# A nanobody against an Enterobacterales tail fiber assembly protein

Target sequence: MKLTDENKRKPVITLHSIMEGSSSITQVFYDEDGDWQFFDSEIISETDYMVVGVNQIISVDNSLLFLPDMSLGEKVQRTSKSGGWEKF

Starting nanobody: QVQLQESGGGLVQAGGSLRLSCAVSGISISDAYMYWYRQAPGKQRELVAIITDDDIIAYADSAKGRFTISRDNTKNTVYLQMDNLKPEDTAVYYCNANRDGTHYWGQGTQVTVSS

Folding the sequences together gives this model.
Amino acid sequence: MKLTDENKRKPVITLHSIMEGSSSITQVFYDEDGDWQFFDSEIISETDYMVVGVNQIISVDNSLLFLPDMSLGEKVQRTSKSGGWEKF
Amino acid sequence: QVQLQESGGGLVQAGGSLRLSCAVSGISISDAYMYWYRQAPGKQRELVAIITDDDIIAYADSAKGRFTISRDNTKNTVYLQMDNLKPEDTAVYYCNANRDGTHYWGQGTQVTVSS
Repeated sequence: MKLTDENKRKPVITLHSIMEGSSSITQVFYDEDGDWQFFDSEIISETDYMVVGVNQIISVDNSLLFLPDMSLGEKVQRTSKSGGWEKF
Repeated sequence: QVQLQESGGGLVQAGGSLRLSCAVSGISISDAYMYWYRQAPGKQRELVAIITDDDIIAYADSAKGRFTISRDNTKNTVYLQMDNLKPEDTAVYYCNANRDGTHYWGQGTQVTVSS
């Protein structure tokens, strides 16, 4: 599944810090249920989750337009904003 | 019937500029994500630039700072302005429209950059 082929209003999971611009997306999950999750590389246990549309997460990080095709249960990461996406 | 027609390719010297056009019929580009791809001989097709229906834009690293994608919804046409061209930009350039997950392809236009 490519993120760009999803319905632009499909709900996805991310973080308040990402939507506010204080953190960057470095991890993307396409889980077994076909849901998208966008996180930074911070310790996750205390982070407040939020739900936004596909178009909204793309608007805060335009590099997601180049996200690779992902199979169910796949996850990808990058070490920097200029780095490519790598499966892990 | 959806048709995409690329034009504006040709032979240009290194450091030169070209403007590619993609005229679309059969769908409105205002509802589509528009793409430029390229394929050099013996290489895989690669994404060069994308513009969303909300005018969000991204470029491949090889195109950043040199290429500019744009659209004119009134002419149903997408453009790729290519500046400071290099021999490694030599390829067939393809326009692609993605509407609701369905992709439509143009026939391609040849760009040849001589040193």

The site joins two partly helical stretches of the target: a polar segment from K2 to R9, and a region from V54 to F66 that includes the hydrophobic pair L65 and F66. The starting binder meets the first mainly through Y33, D53, N98 and H103, and the second through CDR2 and nearby framework residues. Numbering is sequential along each chain, without an antibody scheme.

Nothing here is measured: all structures and effects on binding are predicted by a model.

## CDR2 at target L65 and F66

What happens when the binder takes I50V, A58Y and Y59N together? Predicted binding is much weaker. Binder I50 and A58 originally rest against target L65 and F66, while Y59 only grazes F66. The candidate cannot be placed reliably, and no single mutation can be blamed.

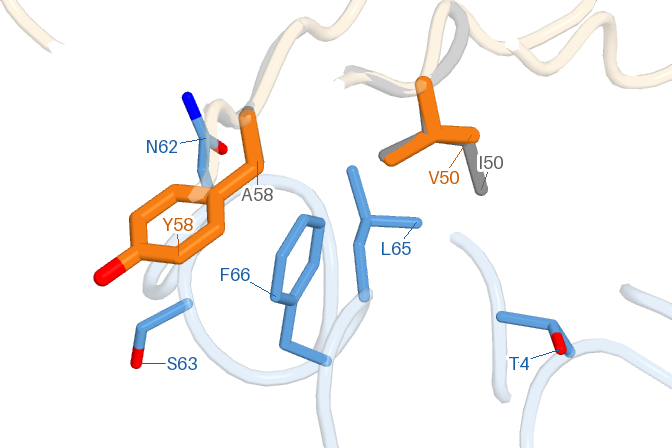
Binder mutations A58Y and I50V, with old side chains in gray and new ones in orange, near target T4, N62, L65 and F66 in blue. Here and below, any dashes link polar atoms that lie close in one sampled model; a bond that most other predictions lack is treated as absent in the text.

How does I50T fare alone? It ranks lower than the starting design, which stays in place. Threonine is smaller and more polar than isoleucine, so it probably covers target L65 and F66 less well, although its modelled position is uncertain.

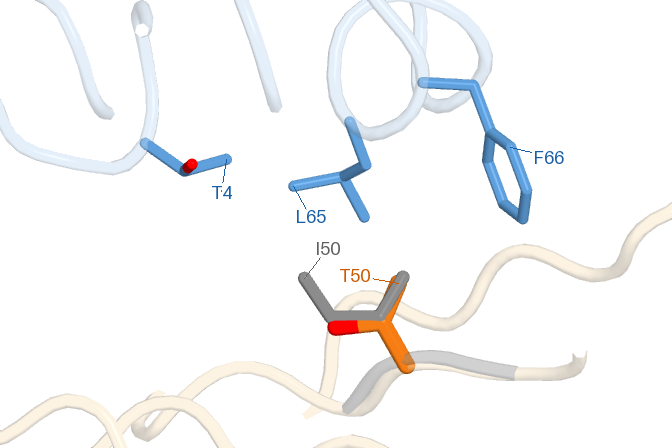
I50T laid onto the earlier design's pose, with target T4, L65 and F66.

## CDR1 and CDR3 around target T4 and D5

What does Y35K do in CDR1? Predicted affinity is higher, and the mutation is kept. Tyrosine only brushes target T4, whereas lysine lies against it, hydrogen-bonds to it and forms a salt bridge with target D5. Binder Y33 and D53 also gain packing against target K8, as I50 does against T4. These gains apparently outweigh the loss of hydrogen bonds from binder N98 and H103 to D5, and of binder I56's contact with target I58.

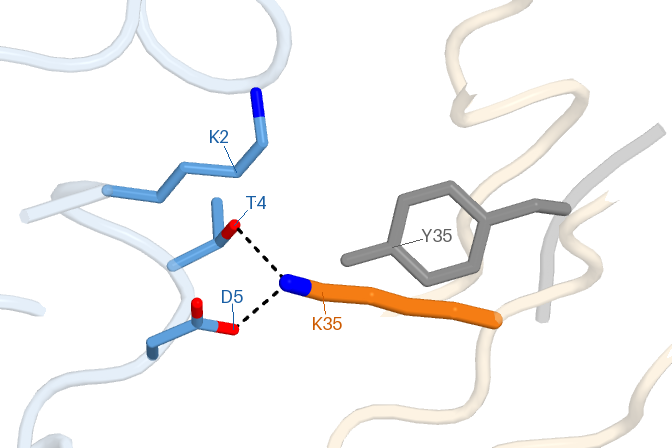
Y35K beside target K2, T4 and D5.

With K35 in place, what is the effect of Y33W? The modelled interaction gets stronger. Tyrosine here touches target T4, K8 and I58; tryptophan keeps those contacts and also reaches V54 and N55. Its larger ring system seems to bridge the two stretches of the site, though binder T52 loses its packing against target L65. The best design so far now carries W33 and K35.

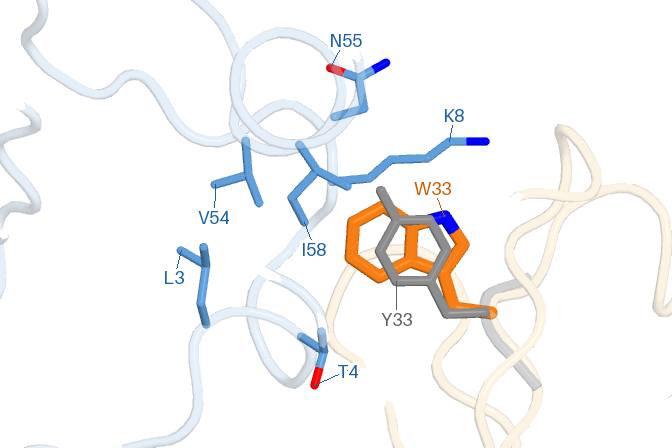
Y33W among target T4, K8, V54, N55 and I58.

Suppose W33Y is paired with H103Y in CDR3: how does that compare? It ranks far lower. Y33 packs only against target T4, and Y103 stays against target D5 but lacks histidine's hydrogen bond to its backbone. The previous candidate suggests that losing tryptophan hurts, while the share due to H103Y is unknown.

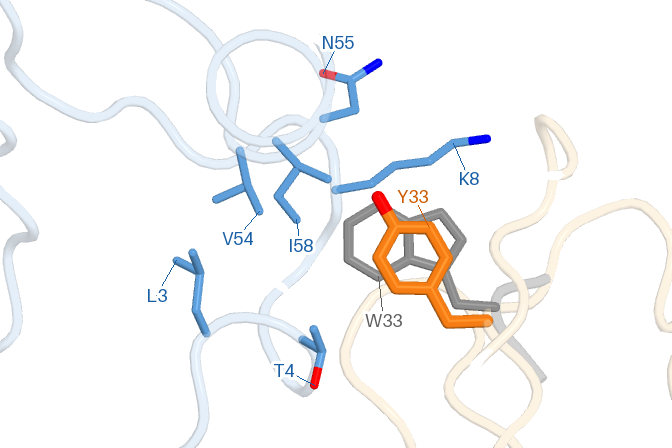
W33Y with target T4, K8, V54, N55 and I58.

What about W33Y, K35H and G101Y together? This candidate underperforms heavily in silico. It gives up tryptophan's broad contact, replaces the lysine paired with target D5 by a shorter, mostly neutral residue, and adds a ring where CDR3 skims target D5, E6 and N7. Any of these could matter, and there is no dependable model of the complex to separate them.

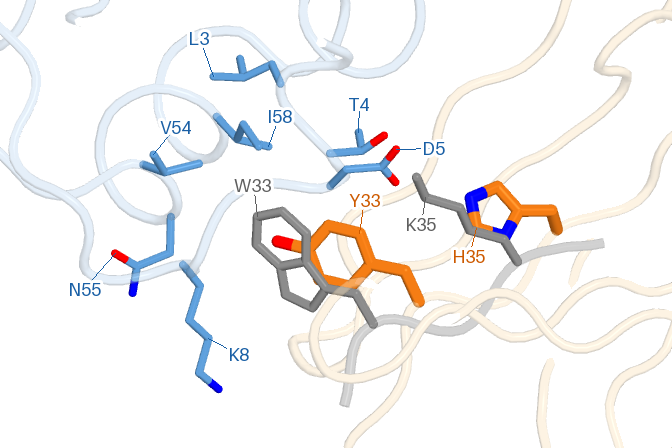
W33Y and K35H near target T4, D5, K8 and I58.

Where do Y59L in CDR2 and N98M in CDR3 leave the design? Predicted affinity is far lower. Binder N98 hydrogen-bonds to the backbone of target T4, D5 and E6, which methionine's side chain is ill suited to do. That is a plausible cause, but the candidate's placement is uncertain, and it also loses the aromatic ring near target F66.

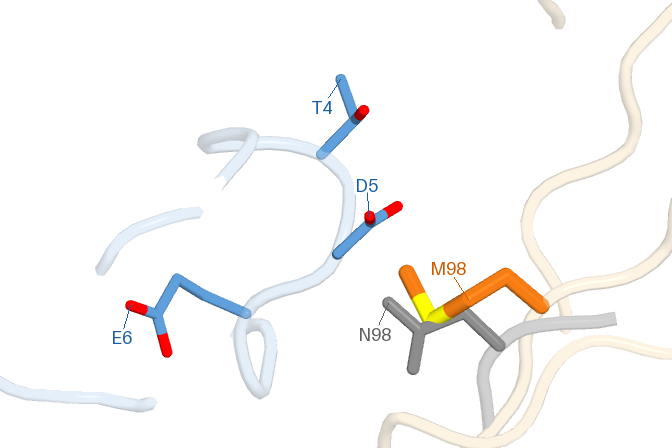
N98M alongside target T4, D5 and E6.

## The hydrophobic patch and the loop around target N7

How does the binder respond to I50H? Predicted binding is much weaker than for the best design so far, still the one with W33 and K35. Histidine touches target T4 and L65 just as isoleucine does, while binder D53 and N98 lose packing against target K8 and D5, respectively. Taken with I50T, this suggests that polar side chains fit poorly here.

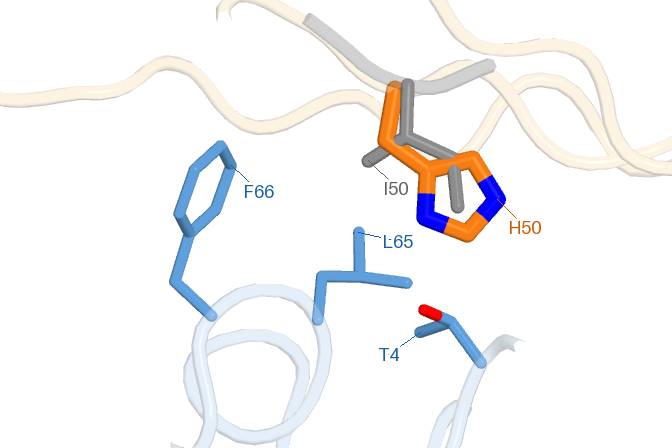
I50H next to target T4, L65 and F66.

What follows from A58M in CDR2 with D100A in CDR3? The candidate ranks lower. Methionine keeps alanine's contacts with target L65 and F66, binder residue 100 keeps its backbone hydrogen bond to target N7, and binder T52 regains packing against L65. The contacts do not explain the decline.

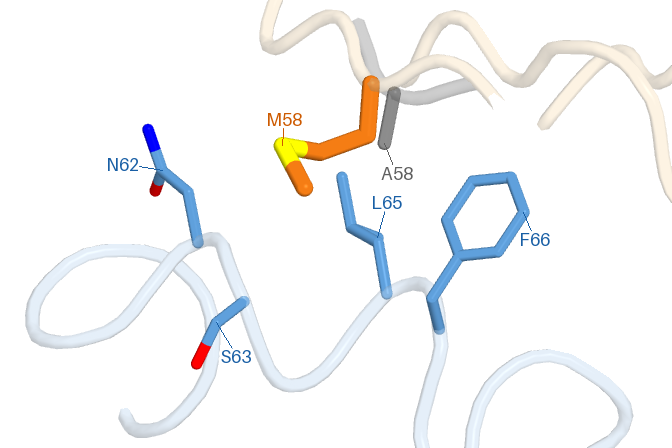
A58M facing target N62, S63, L65 and F66.

How do Y59R and D100I perform as a pair? The modelled interaction gets much weaker. Binder R59 grazes target F66 as tyrosine does, and I100 retains the backbone bond to target N7, so again the contacts offer no clear cause.

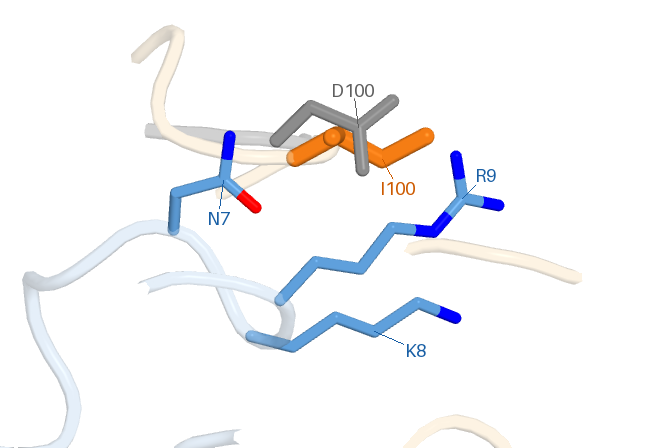
D100I beside target N7, K8 and R9.

What does G101R do by itself? Predicted affinity is far lower. Binder G101 lightly touches target D5, E6 and N7, and the two acids might seem good partners for arginine. Yet no reliable complex emerges. CDR3 may need glycine's small size or its backbone flexibility.

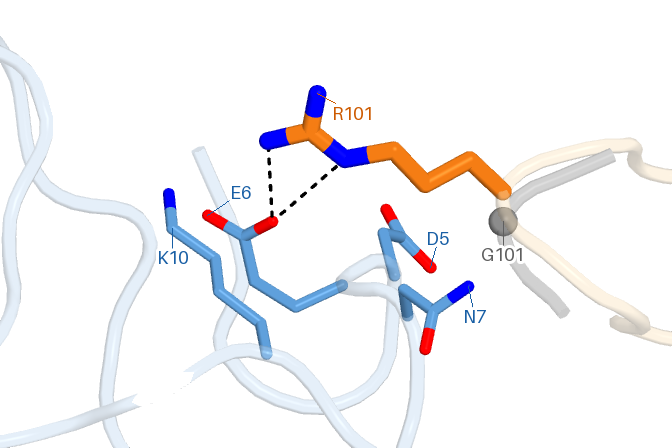
G101R near target D5, E6, N7 and K10.

And if G101R comes with A58L? This too ranks far lower than the best design so far. The model cannot settle how leucine would meet target L65 and F66 in place of alanine. Since G101R alone causes a large drop, little can be inferred about A58L.

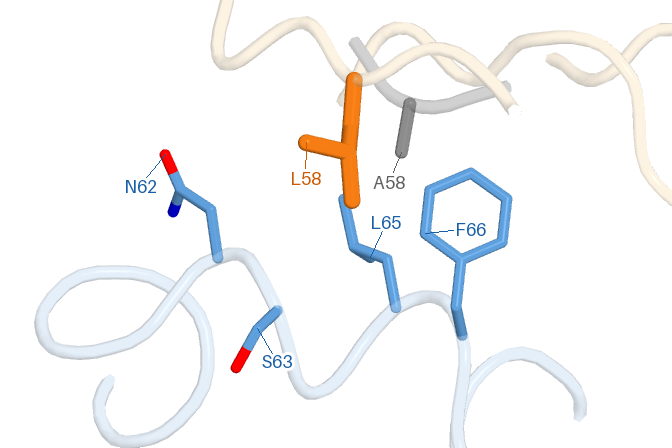
A58L with target N62, S63, L65 and F66.

What is the result of D100I alone? It underperforms in silico. The backbone hydrogen bond to target N7 is absent here, and isoleucine merely brushes N7 and R9. The drop is smaller than when Y59R accompanies it, which suggests that arginine at binder position 59 carries its own cost.

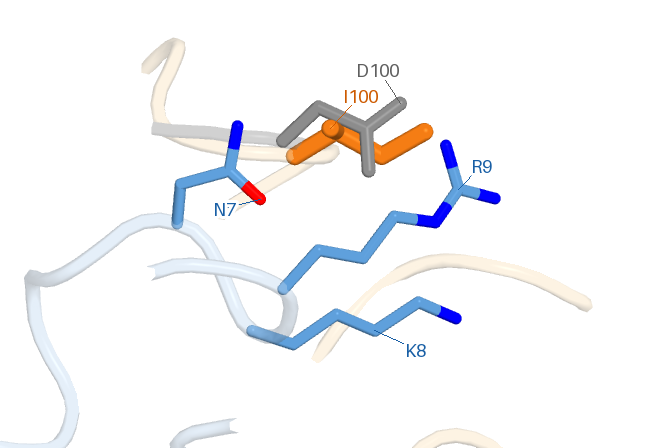
D100I shown with target N7, K8 and R9.

How does the combination of Y59P and G101T rank? Far lower, leaving the best design so far unchanged. The original residues touch the target only lightly, Y59 at F66 and G101 along D5 to N7, and the new arrangement is uncertain. Proline and threonine both restrict the backbone more than the residues they replace, so altered loop shapes are one possible reason.

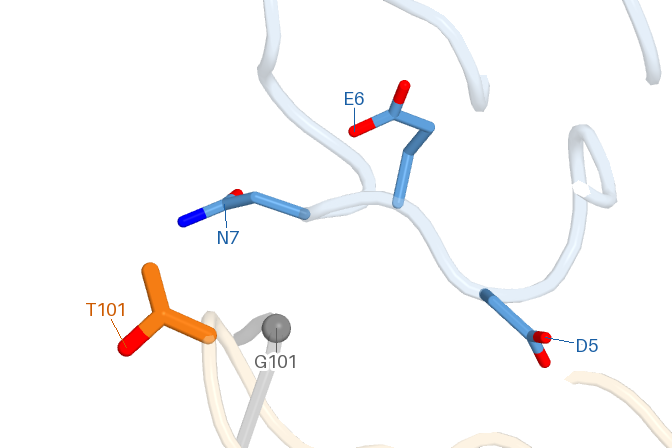
G101T laid onto the earlier design's pose, with target D5, E6 and N7.

What does N98H change? Predicted binding is much weaker. Histidine can form hydrogen bonds, but its bulkier ring probably cannot reproduce asparagine's fit to the backbone of target T4, D5 and E6. As in the candidate containing N98M, the binder finds no trustworthy placement.

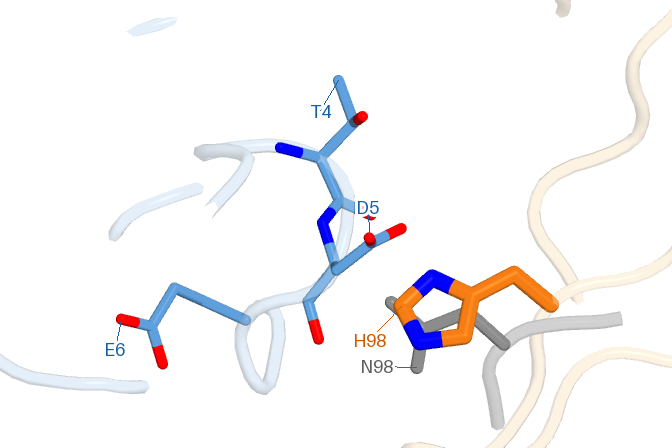
N98H alongside target T4, D5 and E6.

What comes of D55G and Y59F in CDR2, together with D100L? The candidate outperforms the best design so far in silico, and all three mutations carry forward. Binder L100 keeps the backbone bond to target N7 and adds packing against K8, perhaps along lysine's hydrocarbon stem, a contact that neither alanine nor isoleucine makes. Binder F59 still grazes target F66, and binder position 55 has no stable contact before or after. Leucine offers a visible explanation, but its contribution is not isolated.

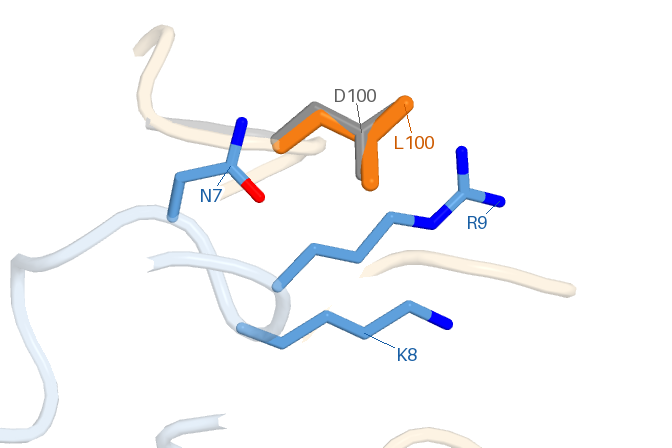
D100L next to target N7, K8 and R9.

## CDR2 positions 52 and 58

On this new background, what do T52L and A58G do? Predicted affinity is higher, and both are kept. Leucine settles against target L65, which threonine hardly reaches. Glycine largely gives up alanine's contact with target L65 and F66, and binder I56 also loses packing against L65. The leucine pairing may more than repay these losses, or glycine may let the loop adjust.

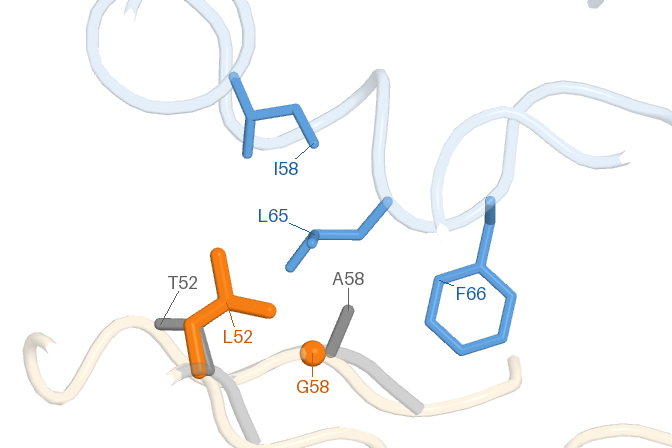
A58G and T52L near target I58, L65 and F66.

What if L52I is then combined with G58A? The modelled interaction gets much weaker. Isoleucine only skims target I58 and L65, and binder D31 loses its backbone hydrogen bond to target K8. Alanine's restored packing against L65 and F66 does not compensate, nor does a new bond from binder K35 to the backbone of target T4. Side-chain branching at position 52 may matter, though the two mutations cannot be separated.

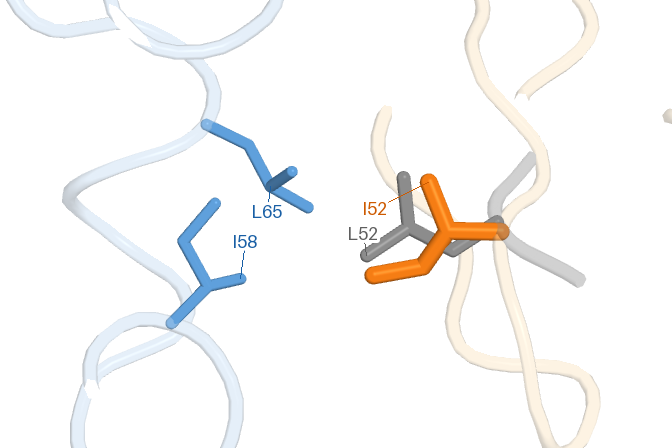
L52I beside target I58 and L65.

## The whole interface

The best design overall carries Y33W, Y35K, T52L, D55G, A58G, Y59F and D100L. It ranks far higher than the start, and its interface is predicted with confidence.

Final sequence: QVQLQESGGGLVQAGGSLRLSCAVSGISISDAWMKWYRQAPGKQRELVAIILDDGIIGFADSAKGRFTISRDNTKNTVYLQMDNLKPEDTAVYYCNANRLGTHYWGQGTQVTVSS

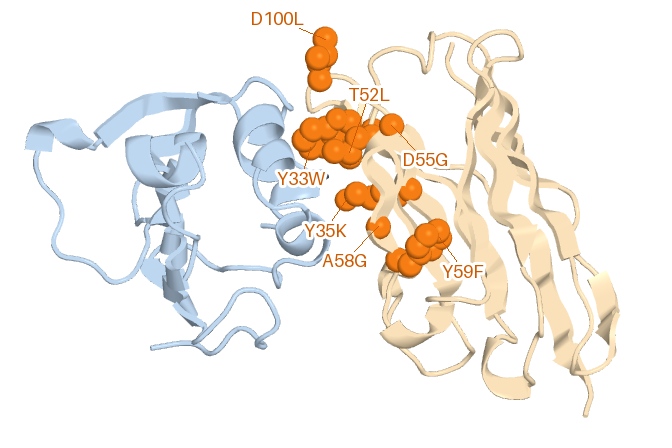
The final complex, with the target in pale blue, the binder in pale orange and side chains that differ from the start as orange spheres.

In CDR1, the predictions favor tryptophan at binder position 33 to span both stretches of the site, and lysine at 35 to pair with target D5. Each is supported by a single mutation. Along the polar segment, they favor keeping binder N98 and H103 against the target backbone and D53 paired with target K8, alongside the backbone bonds from binder positions 31 and 100.

Over target L65 and F66, the preferred binder surface is nonpolar, formed by L47, I50, L52 and A60. Leucine at 52 with glycine at 58 is supported only as a pair, and leucine at 100 only together with G55 and F59.

The predictions argue against polar residues at binder position 50, bulkier replacements for N98, isoleucine at 100 and replacing G101. Less directly, since the evidence comes from combined mutations, they favor keeping binder position 58 small and position 59 aromatic.